User: The target is 30S ribosomal protein S9 from the Parcubacteria group, part of the small ribosomal subunit. Where does this nanobody sit on it?

Target: MVKLFKADKPSFDDWSANKKRISEYFPVSKLQNIITAPLDKTSLRDKFKAEIISKGGGKNGQAEAIRLAISRALVKFDGGLKKILKSHGYLTRDARKVERKKPGLKKARRAPQWQKR

Starting nanobody: QVQLQESGGGLVQAGGSLRLSCAVSGITVSTYTMYWYRQAPGKQRELVAIILRAGSTSYADSAKGRFTISRDNTKNTVYLQMDNLKPEDTAVYYCNATNYYSDYWGQGTQVTVSS

Predicted structure:
């Protein structure tokens, strides 16, 4: 679960993961870069901070799930960000590479209409 | 009918400035995220600048510090102020309006920067 909060020029130390500072929970800089990438690619690092609760799986899988969750939250904030985030692959869960996907797409917001494009 | 019409392109010497305009009809610019893209001959179209619905702006690294996107909601128009232009800024510049469901493109305006 990821909550984004609007903030004026927040420090990365203001971010939390599982009630710890994000550098404490994710000490490897590679994983930190994965987590912040959606905000980096949209130049919104100085506009948001995050509170993260992530459970299950390894640290790499958690970082990728958090990136997806941040990206989805940004699209909810401004739907026009969808195109940029999708172009970087930040809106696609890589679950099919790791594990078979169940019909968990029950939360589809609109009918699939890819044939009309 | 949605229409995005870019203008303000042209030939300019290096170090010069241009202001591009994107006049929009058929939609309200403030309800869309507005983009400027550019495409040089033989290259892929690339992002230049974004203005979000709430008014926050974002820029590609190649544009930071030199270009400024802005929006005039009363004229339903988006602008790109381009300063300190360089020959590598030569491209067709496109205005784009995007929301969750739709995107609309202008026809583009040519910017040519010579030494």
């Amino acid at each position: 679960m990821v909550k984004l909060f609007k903030a004026d020029k927040p420090s990365f130390d203001d971010w939390s993961a599982n009630k710890k500072r994000i550098s404490e929970y994710f000490p490897v800089s590679k994983l930190q870069n994965i987590i912040t990438a959606p905000l980096d690619k949209t130049s919104l690092r100085d506009k948001f901070k995050a509170e993260i609760i992530s459970k299950g799986g390894g640290k790499n899988g958690q970082a990728e799930a958090i990136r997806l969750a941040i990206s989805r939250a940004l699209v909810k904030f401004d739907g026009g960000l969808k195109k940029i985030l999708k172009s970087h692959g930040y809106l696609t869960r890589d679950a099919r590479k790791v594990e078979r996907k169940k019909p968990g797409l029950k939360k589809a917001r609109r009918a699939p209409q890819w044939q009309k494009r | 009918q949605v229409q995005l019409q870019e203008s303000g392109g042209g030939l300019v010497q290096a170090g010069g400035s241009l202001r591009l305009s994107c006049a929009v009809s058929g939609i309200t610019v403030s309800t869309y995220t507005m983009y400027w893209y550019r495409q040089a001959p033989g290259k892929q179209r690339e992002l230049v600048a974004i203005i979000l619905r709430a008014g926050s702006t974002s820029y590609a690294d190649s544009a930071k510090g030199r270009f400024t996107i802005s929006r005039d909601n009363t004229k339903n128009t988006v602008y790109l102020q381009m300063d300190n232009l360089k020959p590598e800024d030569t491209a067709v510049y496109y205005c784009n309006a995007t929301n969750y469901y739709s995107d609309y493109w202008g026809q583009g305006t040519q910017v040519t920067v010579s030494s």

Model: It covers mainly the target's Val75 to Ile84, a largely helical stretch with Asp78 in a loop, and also reaches Thr42 and Ser43. All complexes here are models, and the binding outcomes are predicted from them, not measured. Numbering runs sequentially along each chain, without an antibody scheme.

User: How does the first step, A54S/T98A in the nanobody, fare?

Model: Ala54 in CDR2 has no stable contact, while Thr98 in CDR3 rests on target Gly80. The pair is predicted to improve binding and becomes the current lead. Ser54 grazes target Phe77 and Ala98 grazes Gly80, contacts too faint to explain the gain.

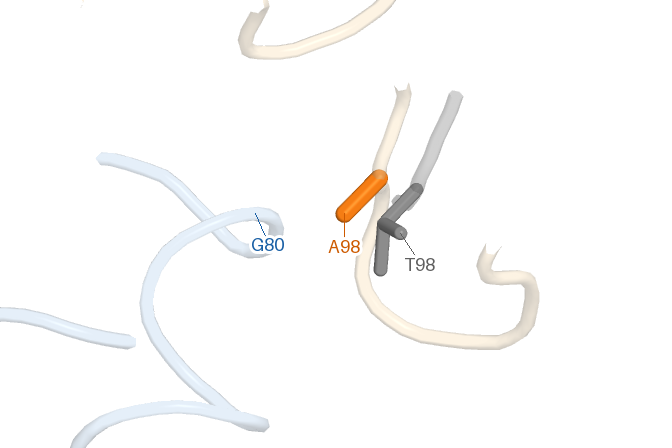
T98A beside target Gly80, with the old side chain gray, the new one orange and the target blue. These views use one predicted model apiece and draw its polar contacts as dashes; only those that persist from model to model count as bonds in the text.

User: What about L52K?

Model: Leu52 in CDR2 nestles against target Phe77, Asp78 and Leu81. Predicted affinity is far lower. No reliable pose emerges, plausibly because this largely hydrophobic patch accommodates a charge poorly.

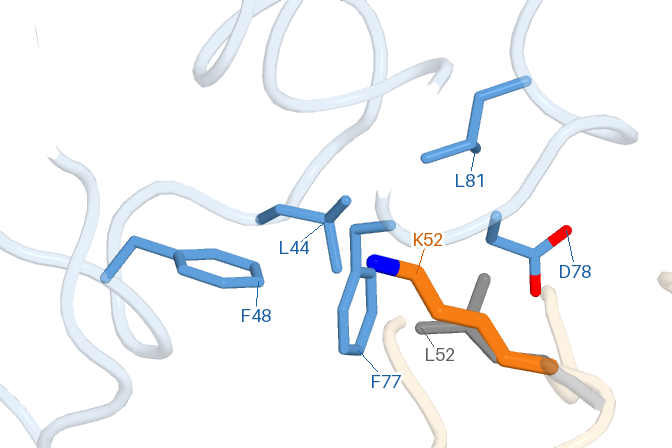
L52K overlaid on the earlier pose, near target Phe77, Asp78 and Leu81.

User: And T33H/I50L?

Model: Thr33 in CDR1 hydrogen-bonds to target Asp78 and lies against Gly80; Ile50 in CDR2 brushes target Thr42. The step is predicted to be strongly deleterious. The binder's placement becomes uncertain. Histidine may crowd the target backbone, though either swap could be responsible.

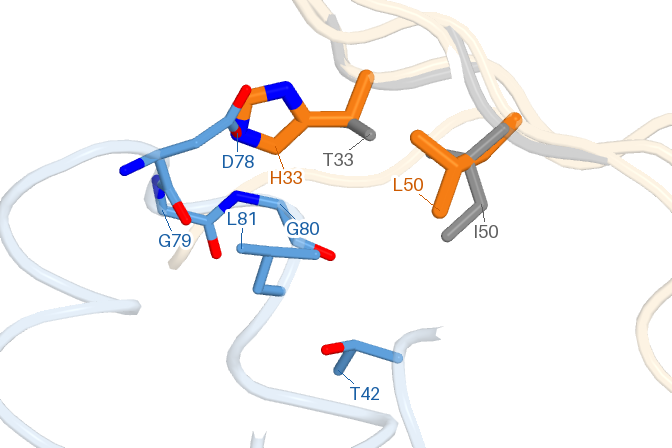
T33H/I50L overlaid on the earlier pose, near target Thr42, Asp78 and Gly80.

User: What does Y35F/N99F do?

Model: Tyr35 in CDR1 hydrogen-bonds to the backbone of target Gly80, and Asn99 in CDR3 skims target Gly79 and Gly80. The pair is predicted to be neutral and is not kept. Phe35 meets target Ile84 and Phe99 meets Gly79. Binder Lys64 gains a salt bridge to target Asp46, while binder Arg53 loses its bridge to Asp78 and Ser58 its packing against target Ser43. These changes may cancel.

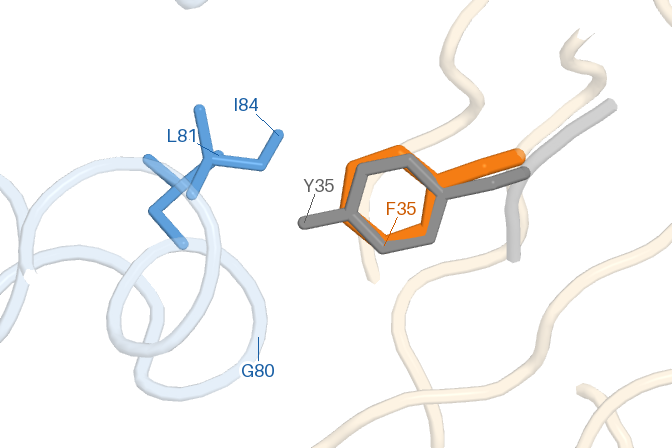
Y35F with target Gly80, Leu81 and Ile84.

User: How about R53H/Y100Q?

Model: Arg53 in CDR2 holds target Asp78 through a salt bridge and a backbone hydrogen bond. Tyr100 in CDR3 covers target Val75, Gly79 and Lys82. The swaps are predicted to impair binding. Both backbone bonding and Gly79 packing survive, and His53 adds a hydrogen bond to target Phe77's backbone, but the salt bridge and the Val75 and Lys82 contacts disappear. Which change matters is unclear.

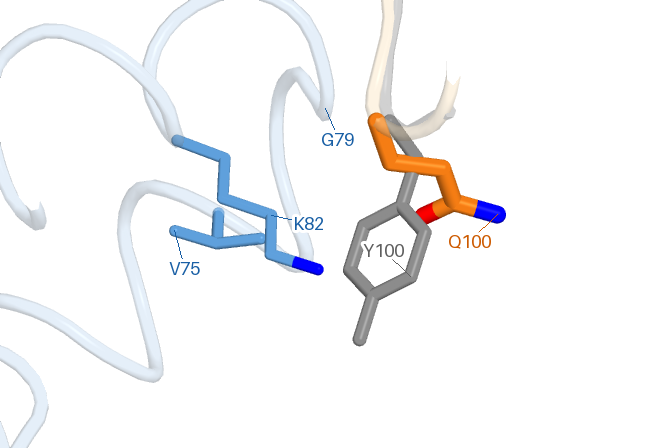
Y100Q with target Val75, Gly79 and Lys82.

User: What happens with Y35E/L52F?

Model: Tyr35 bonds to target Gly80's backbone, and Leu52 sits against target Phe77, Asp78 and Leu81. Predicted affinity is much lower, with no dependable pose. A carboxylate may be unwelcome near the backbone, or phenylalanine too bulky for the patch.

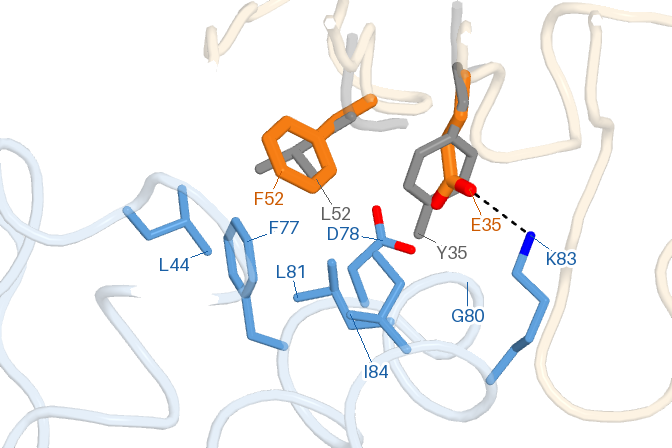
Y35E/L52F with target Phe77, Asp78, Gly80 and Leu81.

User: And S56D/S102N?

Model: Neither Ser56 in CDR2 nor Ser102 in CDR3 has a lasting target contact. Predicted affinity is higher, making this the current lead. Asp56 forms a salt bridge with target Lys6, while Asn102 stays free. The charge pair is a plausible cause, though it is not tested alone.

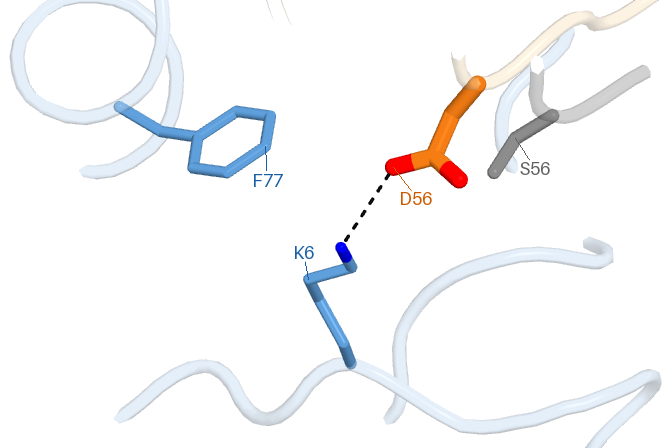
S56D with target Lys6 and Phe77.

User: What follows from D56N/N102P?

Model: Asp56 pairs with target Lys6, and Asn102 has no steady partner. This step is predicted to impair binding severely. No trustworthy pose results. Removing the charge could cost the salt bridge, and proline could distort CDR3.

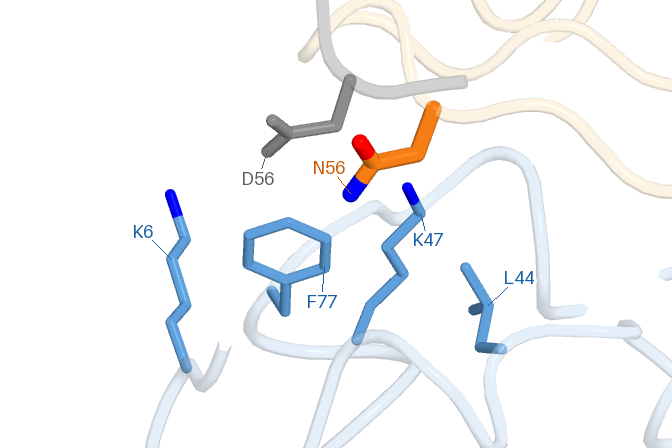
D56N with target Lys6, Leu44, Lys47 and Phe77.

User: How does T33F/S54G do?

Model: Thr33 engages target Asp78 and Gly80, while Ser54 just reaches target Phe77. The combination is predicted to be highly deleterious, leaving the pose unresolved. Phenylalanine cannot supply threonine's hydrogen bond and may not fit; glycine might also loosen CDR2.

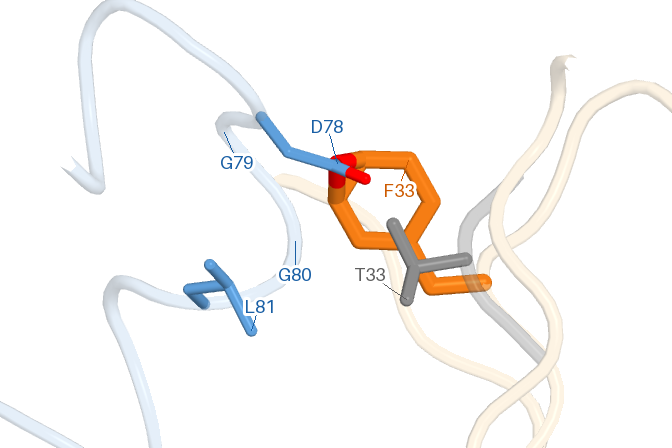
T33F with target Asp78, Gly79, Gly80 and Leu81.

User: What about T33N/Y35V?

Model: Thr33 bonds to target Asp78, and Tyr35 contacts target Gly80 and Ile84. Here predicted affinity is lower. Asn33 preserves threonine's contacts, but Val35 loses touch with the target. Binder Ala60 gains a backbone hydrogen bond to target Ser43, yet Ile50 and Leu52 both lose packing. Removing the ring may shift how the binder sits.

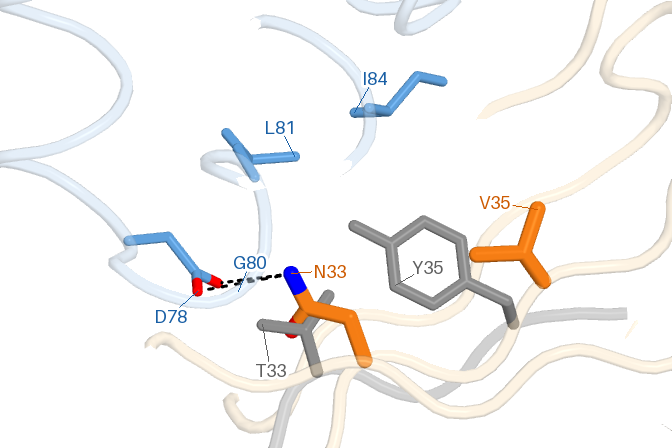
T33N/Y35V with target Asp78, Gly80, Leu81 and Ile84.

User: And T33D/D103S?

Model: Thr33 partners target Asp78, while Asp103 in CDR3 forms a salt bridge with target Lys83. The pair is predicted to impair binding greatly. The models settle on no clear pose. Asp33 may repel target Asp78, and Ser103 lacks the charge to pair with Lys83.

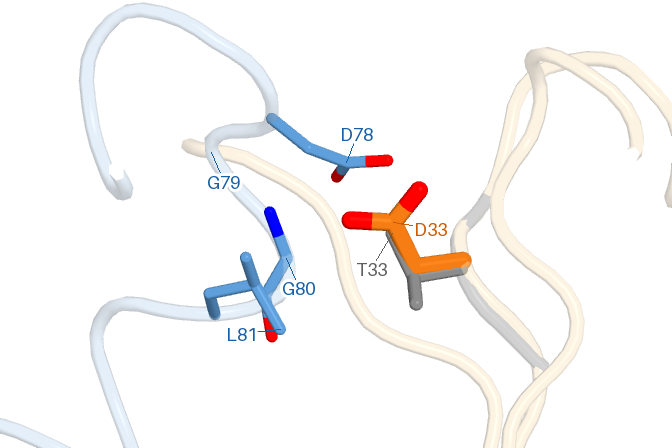
T33D overlaid on the earlier pose, near target Asp78 and Gly80.

User: What does N99D do alone?

Model: Asn99 lightly touches target Gly79 and Gly80. Predicted affinity is essentially unchanged, so the current lead stays. Asp99 makes the same glancing contacts, suggesting that this side chain contributes little.

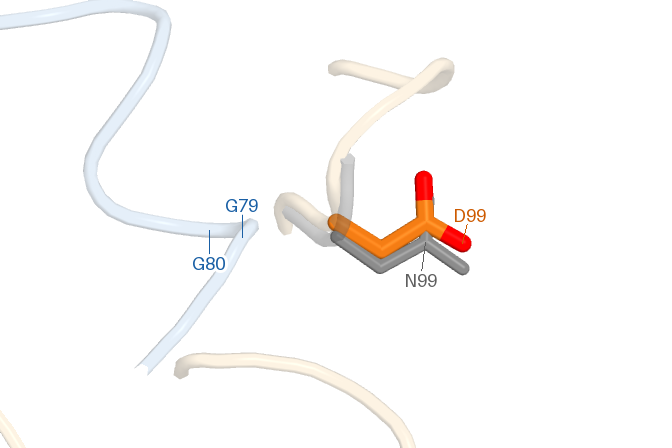
N99D with target Gly79 and Gly80.

User: And Y100E?

Model: Tyr100 lies across target Val75, Gly79 and Lys82. The swap is predicted to be neutral and is not adopted. Glu100 retains only the Gly79 packing. Either the ring is dispensable or a negative charge compensates in this lysine-rich region.

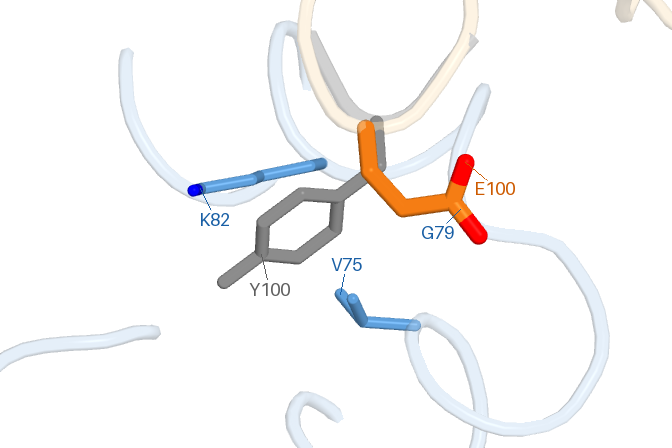
Y100E with target Val75, Gly79 and Lys82.

User: How does I50L/Y101T turn out?

Model: Ile50 now presses against target Thr42, while Tyr101 in CDR3 has no regular contact. This step is predicted to be deleterious. Leu50 only brushes target Ile84, and Thr101 finds no partner. Altered packing or a changed CDR3 shape could be responsible.

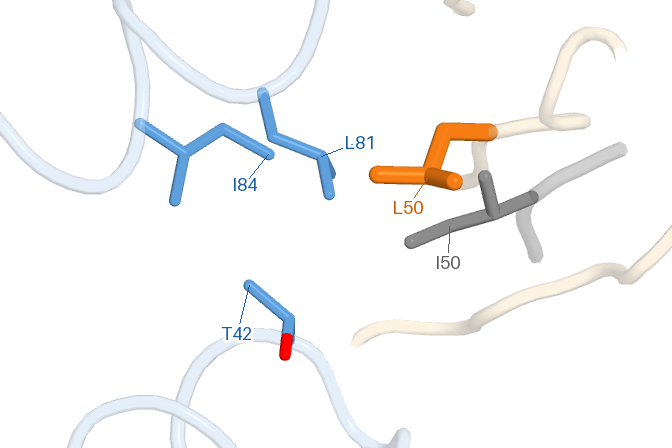
I50L with target Thr42, Leu81 and Ile84.

User: What about D56Y/S58L?

Model: Asp56 pairs with target Lys6; Ser58 in CDR2 touches target Ser43 and hydrogen-bonds to its backbone. Predicted affinity is lower than the current lead's. Tyr56 leans on target Phe77 and Leu58 on Ser43 and Leu44, while binder Ile50 and Tyr100 lose some packing. The missing salt bridge or the added bulk may outweigh the new contacts.

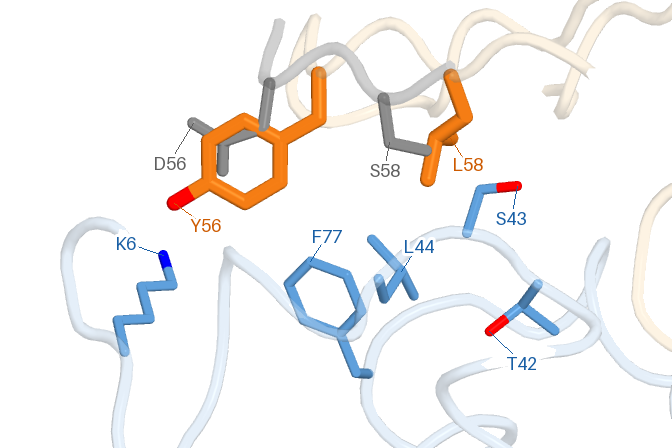
D56Y/S58L with target Lys6, Ser43, Leu44 and Phe77.

User: And S58G?

Model: Ser58 still rests against target Ser43, bonded to its backbone. The swap is predicted to be strongly beneficial and joins the current lead. Gly58 only skims target Ser43 and Leu44, but binder Leu52 now reaches Leu44, while Ile50 loses its packing against target Thr42. Removing the side chain may let CDR2 settle closer, more than repaying the lost hydrogen bond.

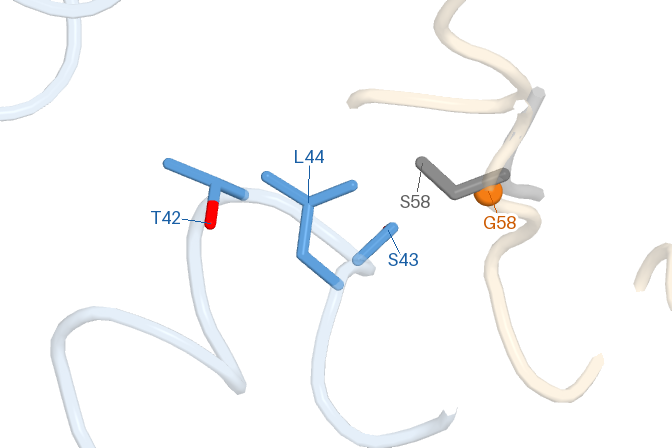
S58G with target Thr42, Ser43 and Leu44.

User: What happens with T33V/R53E?

Model: Both Thr33 and Arg53 hydrogen-bond to target Asp78, the arginine through its backbone. Predicted affinity is far lower, and no convincing pose appears. Valine lacks threonine's hydroxyl, and glutamate may repel Asp78; their effects cannot be separated.

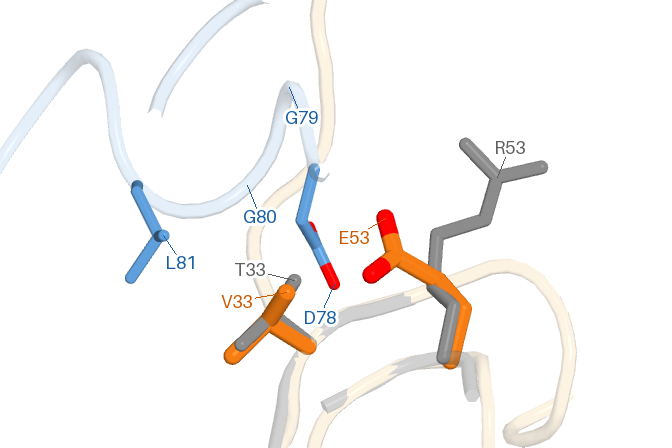
T33V/R53E overlaid on the earlier pose, near target Asp78 and Gly80.

User: Which design comes out best overall?

Model: The one carrying A54S/S56D/S58G/T98A/S102N. Its predicted affinity is far higher than the starting nanobody's, and its interface is modeled with confidence.

Final nanobody: QVQLQESGGGLVQAGGSLRLSCAVSGITVSTYTMYWYRQAPGKQRELVAIILRSGDTGYADSAKGRFTISRDNTKNTVYLQMDNLKPEDTAVYYCNAANYYNDYWGQGTQVTVSS

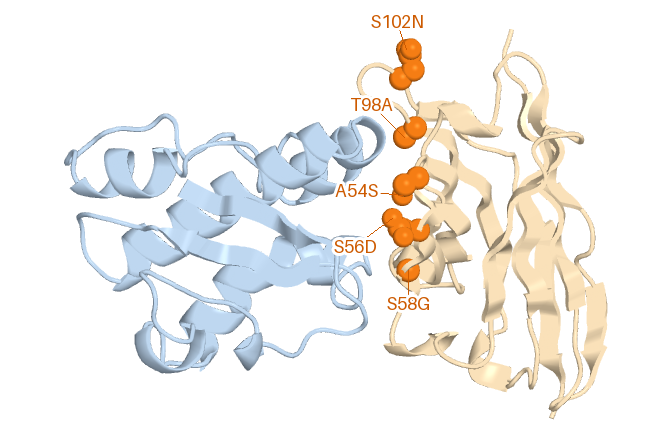
The final complex, with the target pale blue, the binder pale orange and side chains that differ from the start as orange spheres.

User: So what does this target want from a binder?

Model: The predictions favor a small hydrogen-bonding residue at binder position 33, facing target Asp78 and Gly80, and leucine at 52 against target Leu44, Phe77 and Leu81. They also favor an aromatic ring at 35 beside target Ile84, an acid at 56 for target Lys6, and glycine at 58. Single swaps support the choices at 52 and 58; the others are inferred from pairs.

Around that core, binder Arg53 holds target Asp78, Ala98 meets Gly80 and Asp103 meets Lys83, while framework Leu47 and Lys64 reach target Thr42 and Asp46. Binder positions 99 and 100 tolerate some change. The predictions argue against lysine at 52 and, less directly, against bulk at 33 or 58, acids at 33, 35 or 53, and proline at 102.